The binder covers a surface near the end of the target chain, formed by a short helix, the loop after it, and neighbouring strand and loop residues. The target is large ribosomal subunit protein uL10 from Pseudomonadota, and the binder is a nanobody.

Target sequence: MGLSLDDKKAVVAEVSAQVANAQTIAVAEYRGIEVGDLTQLRKKARESGVYLRVLKNTLVRRAVAGTSFEGLSAAMTGPLIYSMSQDAVAAAKVLNDFAKTNDKLVLKAGCYSGKVLDQAAVKALASIPSRE

Starting nanobody: EVKLVESGGGLVQPGGSLRLSCAASGRVSNINWMGWYRQTPGKQRDLVAGILLKVITLYGDSVKGRFTISRDNTKNTVYLQMNSLKPEDTAVYYCAATKVFPVTLEPKNYWGQGTQVTVSS

The two are predicted to dock like this:
Amino acid sequence: MGLSLDDKKAVVAEVSAQVANAQTIAVAEYRGIEVGDLTQLRKKARESGVYLRVLKNTLVRRAVAGTSFEGLSAAMTGPLIYSMSQDAVAAAKVLNDFAKTNDKLVLKAGCYSGKVLDQAAVKALASIPSRE
Amino acid sequence: EVKLVESGGGLVQPGGSLRLSCAASGRVSNINWMGWYRQTPGKQRDLVAGILLKVITLYGDSVKGRFTISRDNTKNTVYLQMNSLKPEDTAVYYCAATKVFPVTLEPKNYWGQGTQVTVSS
């Protein structure tokens, strides 16, 4: 059962609000993530102040259109998990840390302050030292 | 292997300025990030400033507007211009670099030895 038109509008509005507050958006491909592992990923996102959600690409494209994140639309293919944060690193780091121990999620791309990051670049952002 | 060498630290009065330099040598291809971190005794190293992909700058909140990071486009060298220095800026400043290898996409972090910055009246 798909979302109603009103439900789709509500999702776009929610995502648009998150996009407006974000410094960084990251995307990861996933396949067959078990429910328990996805629950742990969502928990780590909440603990890090990261908005994390499985979203339909067409709705996210609408939410980023006209924003500094619009260039990320080119990477929005296949089944994706989206993360967004005001912190420069957190959105990418949450996904990358999960991917280290779970091969069913692969960090794909990101965008920081209007600059689209390919896979190597977003992985570099996710991997920079933050605190030791 | 990448080797990072910091220079430019020292003693300065509050309100003063210092310029730090970090030169990368060795296998410097695919360096995606170069940045400055600082550490006071008993605390973790905190991000001060860095450059991603030679063009994207990031700053810690406490240094925005006072510190400027820059890069020599012809070298693997980054500079940290520190203005309006405060006693709380006193720390050991470390240079770090992150490589992401293009085929494996494995990240690796490298650290310099650190340079002391002391701000006191």

All structures and outcomes here are computed predictions, untested by experiment. Numbering runs sequentially along each chain, without an antibody scheme. Replacements are always in the nanobody, and each variant is built on and compared with the best design so far.

## Variant 1

Would leucine 53 to isoleucine plus isoleucine 56 to leucine loosen the nanobody's grip?

Result: No, its predicted grip tightens, and both CDR2 replacements are kept. Position 53 still touches target Ala121 and adds Lys115, while position 56 stays against target Tyr112 and Lys115. The shifted branching may fit the strands better.

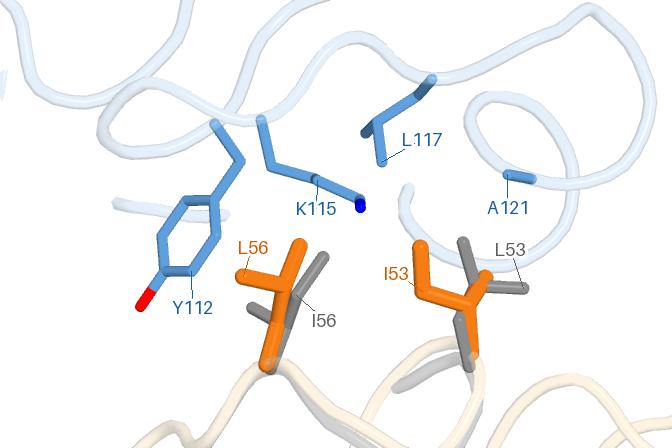
Leucine 53 to isoleucine and isoleucine 56 to leucine (old gray, new orange), with target Tyr112, Lys115 and Ala121 (blue). Throughout, dashed lines are the polar contacts of just the one model drawn; the discussion ignores those that don't recur across predictions.

## Variant 2

Does leucine 58 to arginine make a weaker binder?

Result: Yes, much weaker in the prediction. This CDR2 residue trades contact with target Ala88 and Tyr112 for a salt bridge to Asp87, which apparently cannot replace nonpolar packing.

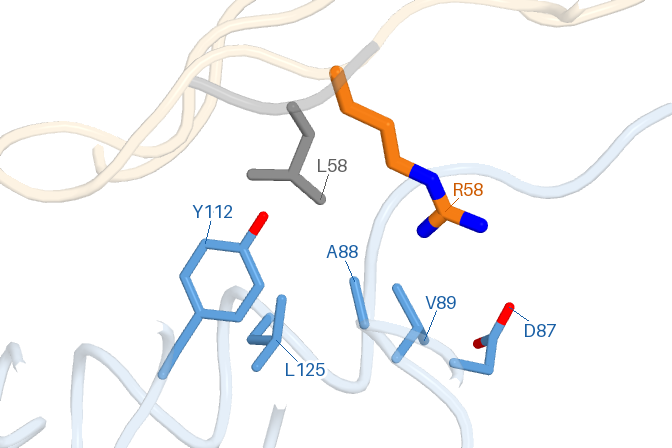
Leucine 58 to arginine, with target Asp87, Ala88 and Tyr112.

## Variant 3

Claim: tryptophan 33 to phenylalanine with leucine 58 to arginine improves binding. Agree or disagree?

Result: Disagree; predicted binding is worse. Phe33 in CDR1 still meets target Ile128, but Arg58 holds only target Ala88, losing Tyr112.

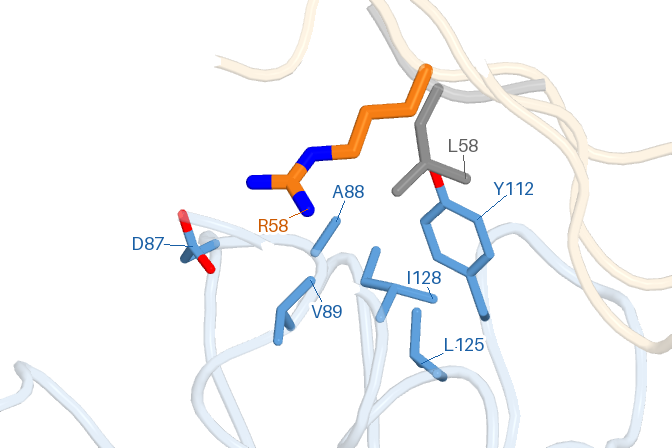
Leucine 58 to arginine, with target Ala88, Tyr112 and Ile128.

## Variant 4

Consider threonine 98 to tyrosine. Does it raise, lower or preserve binding?

Result: It sharply lowers predicted binding. The CDR3 threonine only grazes the target. Tyrosine rests against target Pro129, but binder Val100 and Leu105 lose target Ala120, suggesting that the bulky ring displaces CDR3.

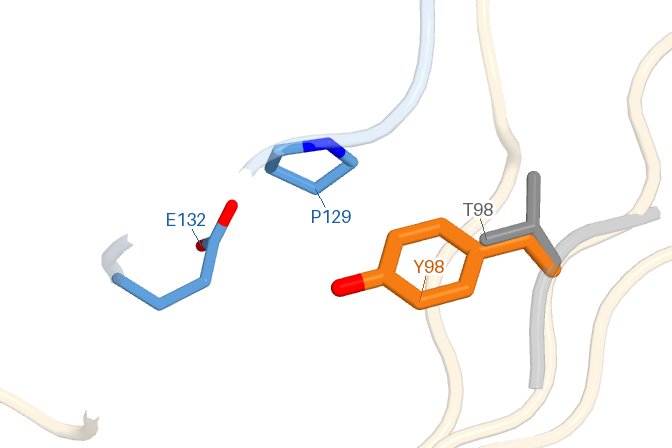
Threonine 98 to tyrosine, the old binder overlaid on the new pose, with target Pro129 and Glu132.

## Variant 5

Is binding preserved with leucine 56 to valine and valine 100 to isoleucine?

Result: No, predicted binding is reduced. Both positions keep their partners, but binder Leu52 and Ile53 lose target Leu117 and Ala121 respectively, so the cost may be indirect.

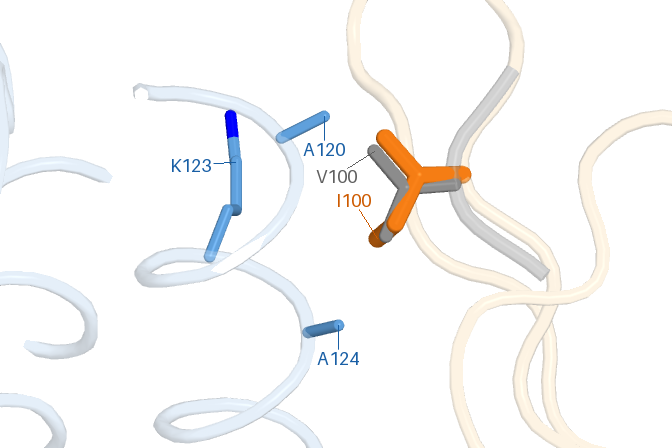
Valine 100 to isoleucine, with target Ala120, Lys123 and Ala124.

## Variant 6

Would leucine 52 to methionine cost the nanobody some grip?

Result: No, its modelled grip stays about the same. This CDR2 position keeps target Leu125 and exchanges Leu117 for Ala121 and Ala124, perhaps balancing losses elsewhere in the loop. Leucine stays.

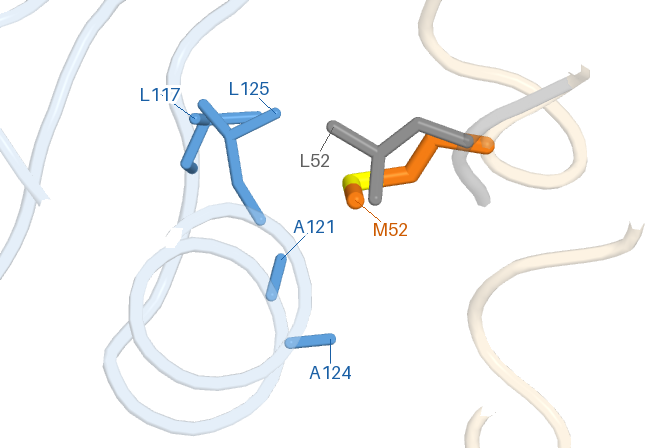
Leucine 52 to methionine, with target Leu117, Ala121, Ala124 and Leu125.

## Variant 7

Do tryptophan 33 to isoleucine and threonine 98 to tyrosine make a weaker binder?

Result: Yes, it is predicted to be far weaker. The nanobody cannot be placed reliably on the target, so contacts cannot explain the result.

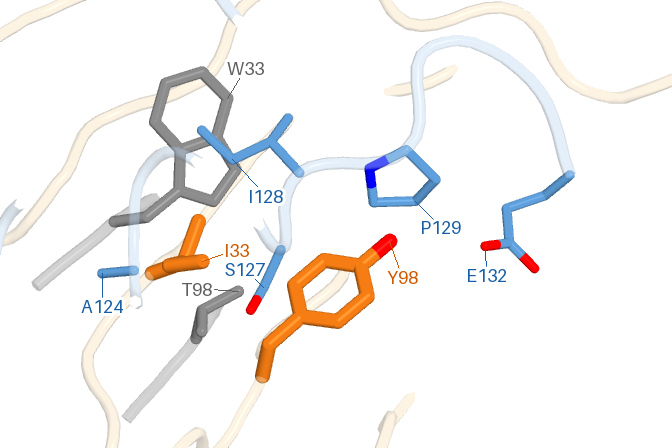
Tryptophan 33 to isoleucine and threonine 98 to tyrosine, with target Ile128 and Pro129.

## Variant 8

Claim: leucine 58 to arginine with leucine 105 to glycine gives a better binder. Agree or disagree?

Result: Disagree; computed binding is far worse. Arg58 merely brushes target Ala88 and Tyr112. Gly105 in CDR3 keeps the backbone hydrogen bond to target Lys123 but has no side chain to cover Gln119 and Ala120.

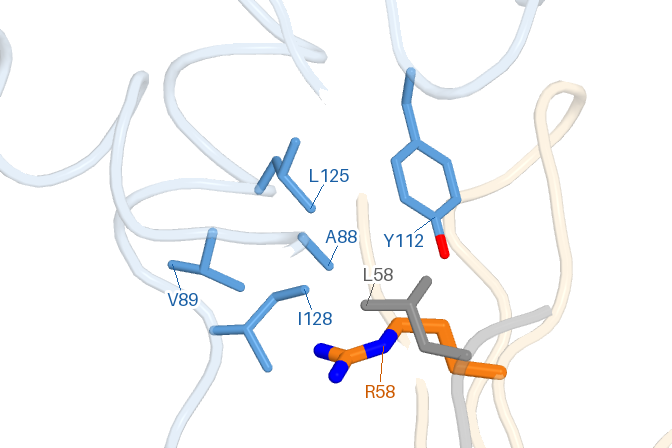
Leucine 58 to arginine, with target Ala88, Val89 and Tyr112.

## Variant 9

Consider leucine 56 to isoleucine. Does binding rise, fall or hold?

Result: Predicted binding holds, and Leu56 stays. Either isomer lies against target Tyr112 and Lys115. Since this undoes half of variant 1, that gain probably owes more to binder Ile53.

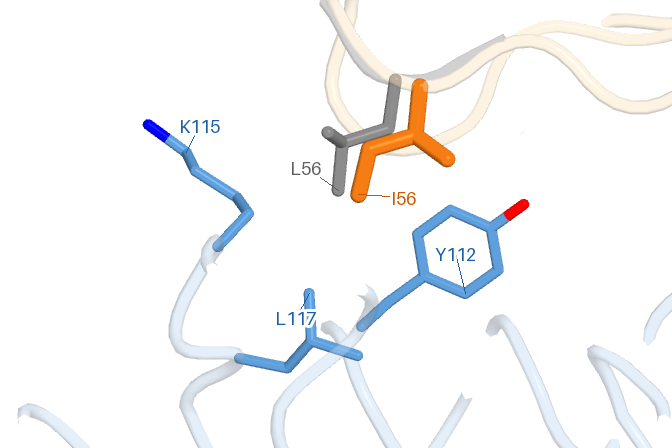
Leucine 56 to isoleucine, with target Tyr112 and Lys115.

## Variant 10

Is binding preserved with tryptophan 33 to methionine and leucine 105 to lysine?

Result: No, predicted binding is greatly reduced. Met33 still reaches target Ile128, but Lys105 gives up target Gln119 and Ala120. Binder Tyr37 also loses its hydrogen bond to target Pro129. Either replacement could be responsible.

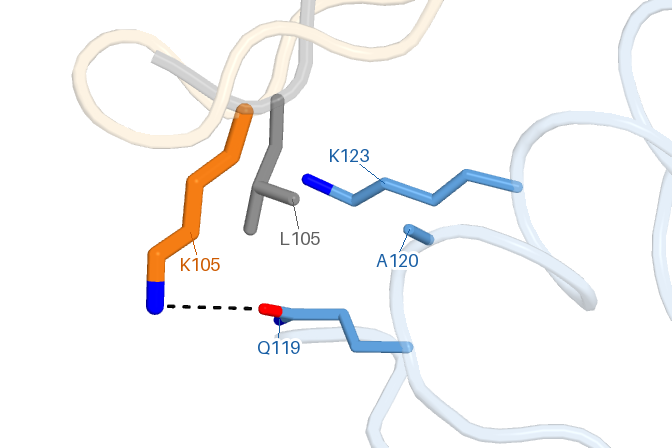
Leucine 105 to lysine, with target Gln119, Ala120 and Lys123.

## Variant 11

Would asparagine 32 to valine plus leucine 105 to phenylalanine loosen the grip?

Result: No, the computed grip is about the same, and neither is kept. Position 32 in CDR1 still touches target Ala124, while Phe105 leaves target Gln119 and Ala120 to lean on Lys123. A new backbone hydrogen bond between binder Arg45 and target Glu132 may help offset the losses.

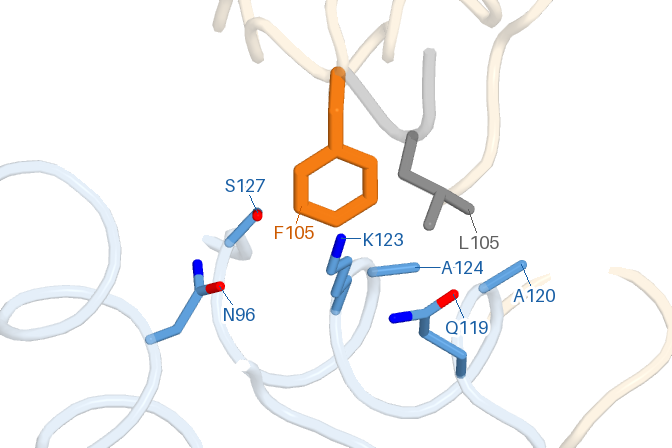
Leucine 105 to phenylalanine, with target Gln119, Ala120 and Lys123.

## Variant 12

Do leucine 56 to glutamate and proline 107 to lysine weaken binding?

Result: Yes, predicted binding is much weaker. Despite its opposite charge, Glu56 loses target Lys115, which may prefer nonpolar contact along its carbon chain. Lys107 in CDR3 gains a hydrogen bond to the target Ser127 backbone, but binder Asn109 loses its own.

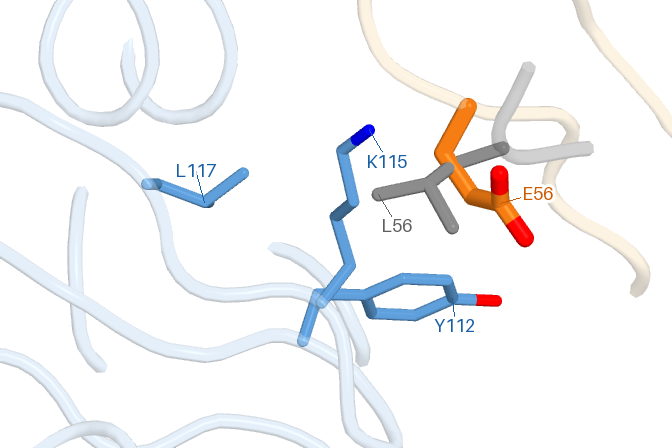
Leucine 56 to glutamate, with target Tyr112 and Lys115.

## Variant 13

Claim: leucine 58 to methionine beats the best design so far. Agree or disagree?

Result: Agree, it is predicted to bind better, and Met58 is carried forward. Its target partners remain Ala88 and Tyr112, so contacts alone do not explain the gain. The flexible, unbranched chain may settle more comfortably.

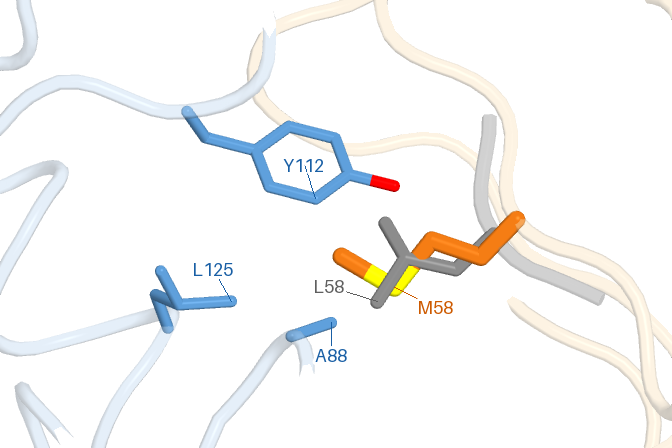
Leucine 58 to methionine, with target Ala88, Tyr112 and Leu125.

## Variant 14

Consider tryptophan 33 to glycine. Does it raise, lower or preserve binding?

Result: It greatly lowers predicted binding. Tryptophan covers target Ile128, whereas glycine makes no lasting contact. Binder Leu52 and Met58 now reach that isoleucine but apparently cannot replace the large ring.

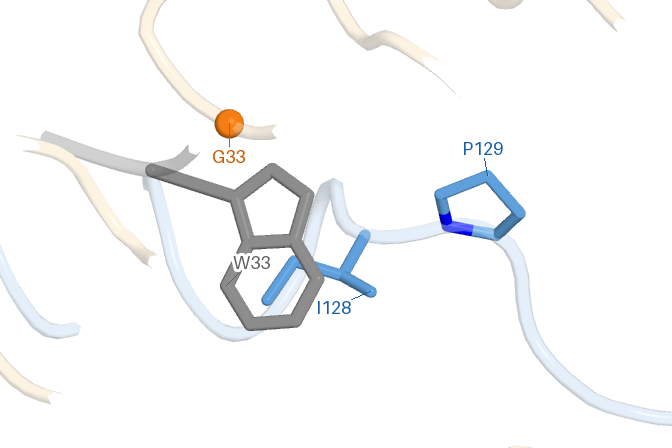
Tryptophan 33 to glycine, with target Ile128 and Pro129.

## Variant 15

Is binding preserved with asparagine 32 to tyrosine?

Result: Preserved and improved in the prediction, so Tyr32 is kept. Asparagine touches only target Ala124, while the ring spans Ala120, Ala121 and Ala124, whose small side chains probably leave it room. The gain comes although binder Leu105 loses its hydrogen bond to target Lys123.

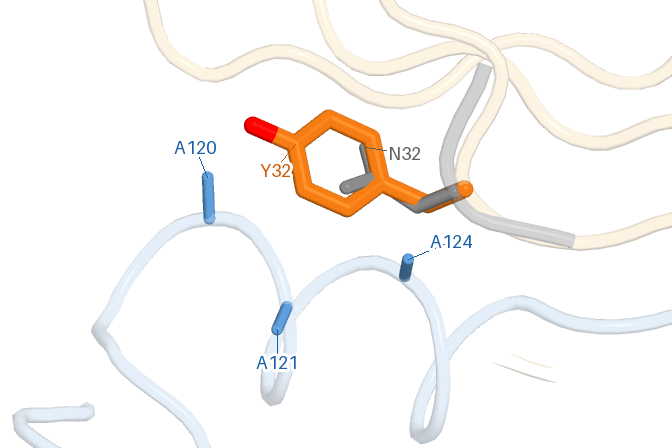
Asparagine 32 to tyrosine, with target Ala120, Ala121 and Ala124.

## Variant 16

Would tyrosine 32 to histidine plus isoleucine 53 to leucine loosen the grip?

Result: Yes, the modelled grip loosens. His32 meets the same alanines and Leu53 adds target Ala121, but binder Met58 loses target Ile128. The smaller, more polar ring may contribute, though neither replacement is isolated.

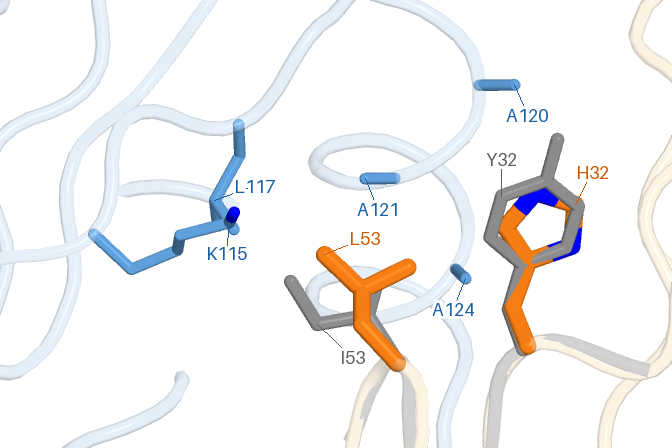
Tyrosine 32 to histidine and isoleucine 53 to leucine, with target Lys115, Ala120, Ala121 and Ala124.

## Variant 17

Do tryptophan 33 to lysine and methionine 58 to phenylalanine make a weaker binder?

Result: Yes, far weaker by prediction. Lys33 hydrogen bonds to the target backbone at Ala124 and Ser127, and Phe58 adds target Val89 and Leu125. Both lose target Ile128, which may outweigh those gains.

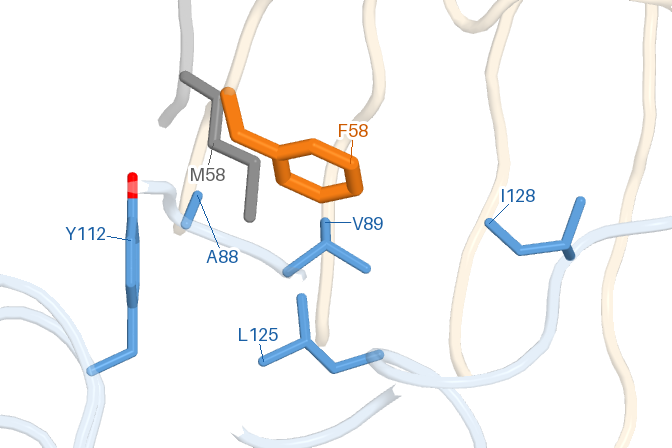
Methionine 58 to phenylalanine, with target Val89, Tyr112, Leu125 and Ile128.

## Variant 18

Claim: tyrosine 32 to valine improves binding. Agree or disagree?

Result: Disagree; predicted binding is far worse. Valine keeps target Ala124 but loses Ala120 and Ala121, presumably being too short to span the helix face.

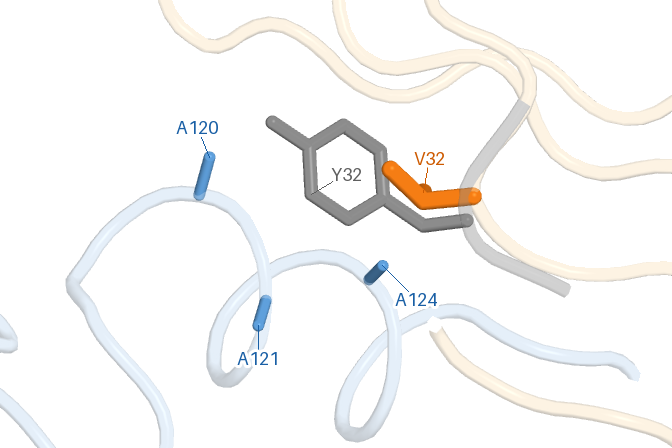
Tyrosine 32 to valine, with target Ala120, Ala121 and Ala124.

## What this target wants

The best design overall is variant 15, carrying Tyr32, Ile53, Leu56 and Met58. It is predicted to bind far better than the start, with a confidently modelled interface.

Final nanobody: EVKLVESGGGLVQPGGSLRLSCAASGRVSNIYWMGWYRQTPGKQRDLVAGILIKVLTMYGDSVKGRFTISRDNTKNTVYLQMNSLKPEDTAVYYCAATKVFPVTLEPKNYWGQGTQVTVSS

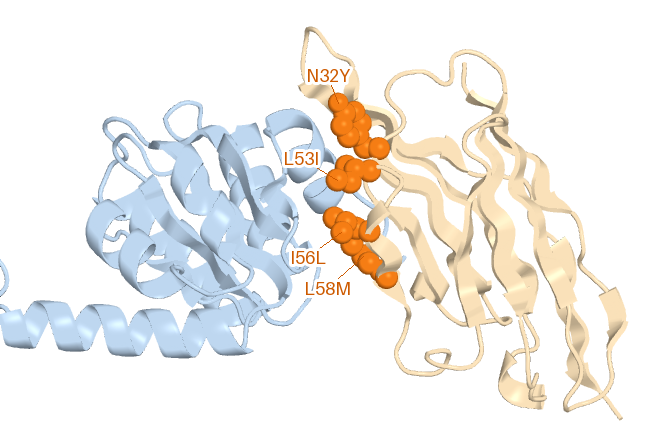
The final complex, target pale blue and binder pale orange, with changed side chains as orange spheres.

The predictions favor broad, largely nonpolar coverage. In CDR1, that means large rings: Tyr32 across the target's helix alanines and Trp33 on target Ile128. In CDR2, they favor aliphatic side chains at 52, 53 and 56, with some latitude at 52 and 56, and methionine at 58 beside target Ala88 and Tyr112. Binder Val100 and Leu105 cover the helix, while binder Tyr37 and Asn109 hydrogen bond to the target backbone and join Trp111 around target Pro129.

The predictions argue against arginine at binder position 58, tyrosine's bulk at 98, and small side chains at 32 or 33. Charges at 33, 56, 105 and 107 also look unfavorable, although each appears only alongside another replacement.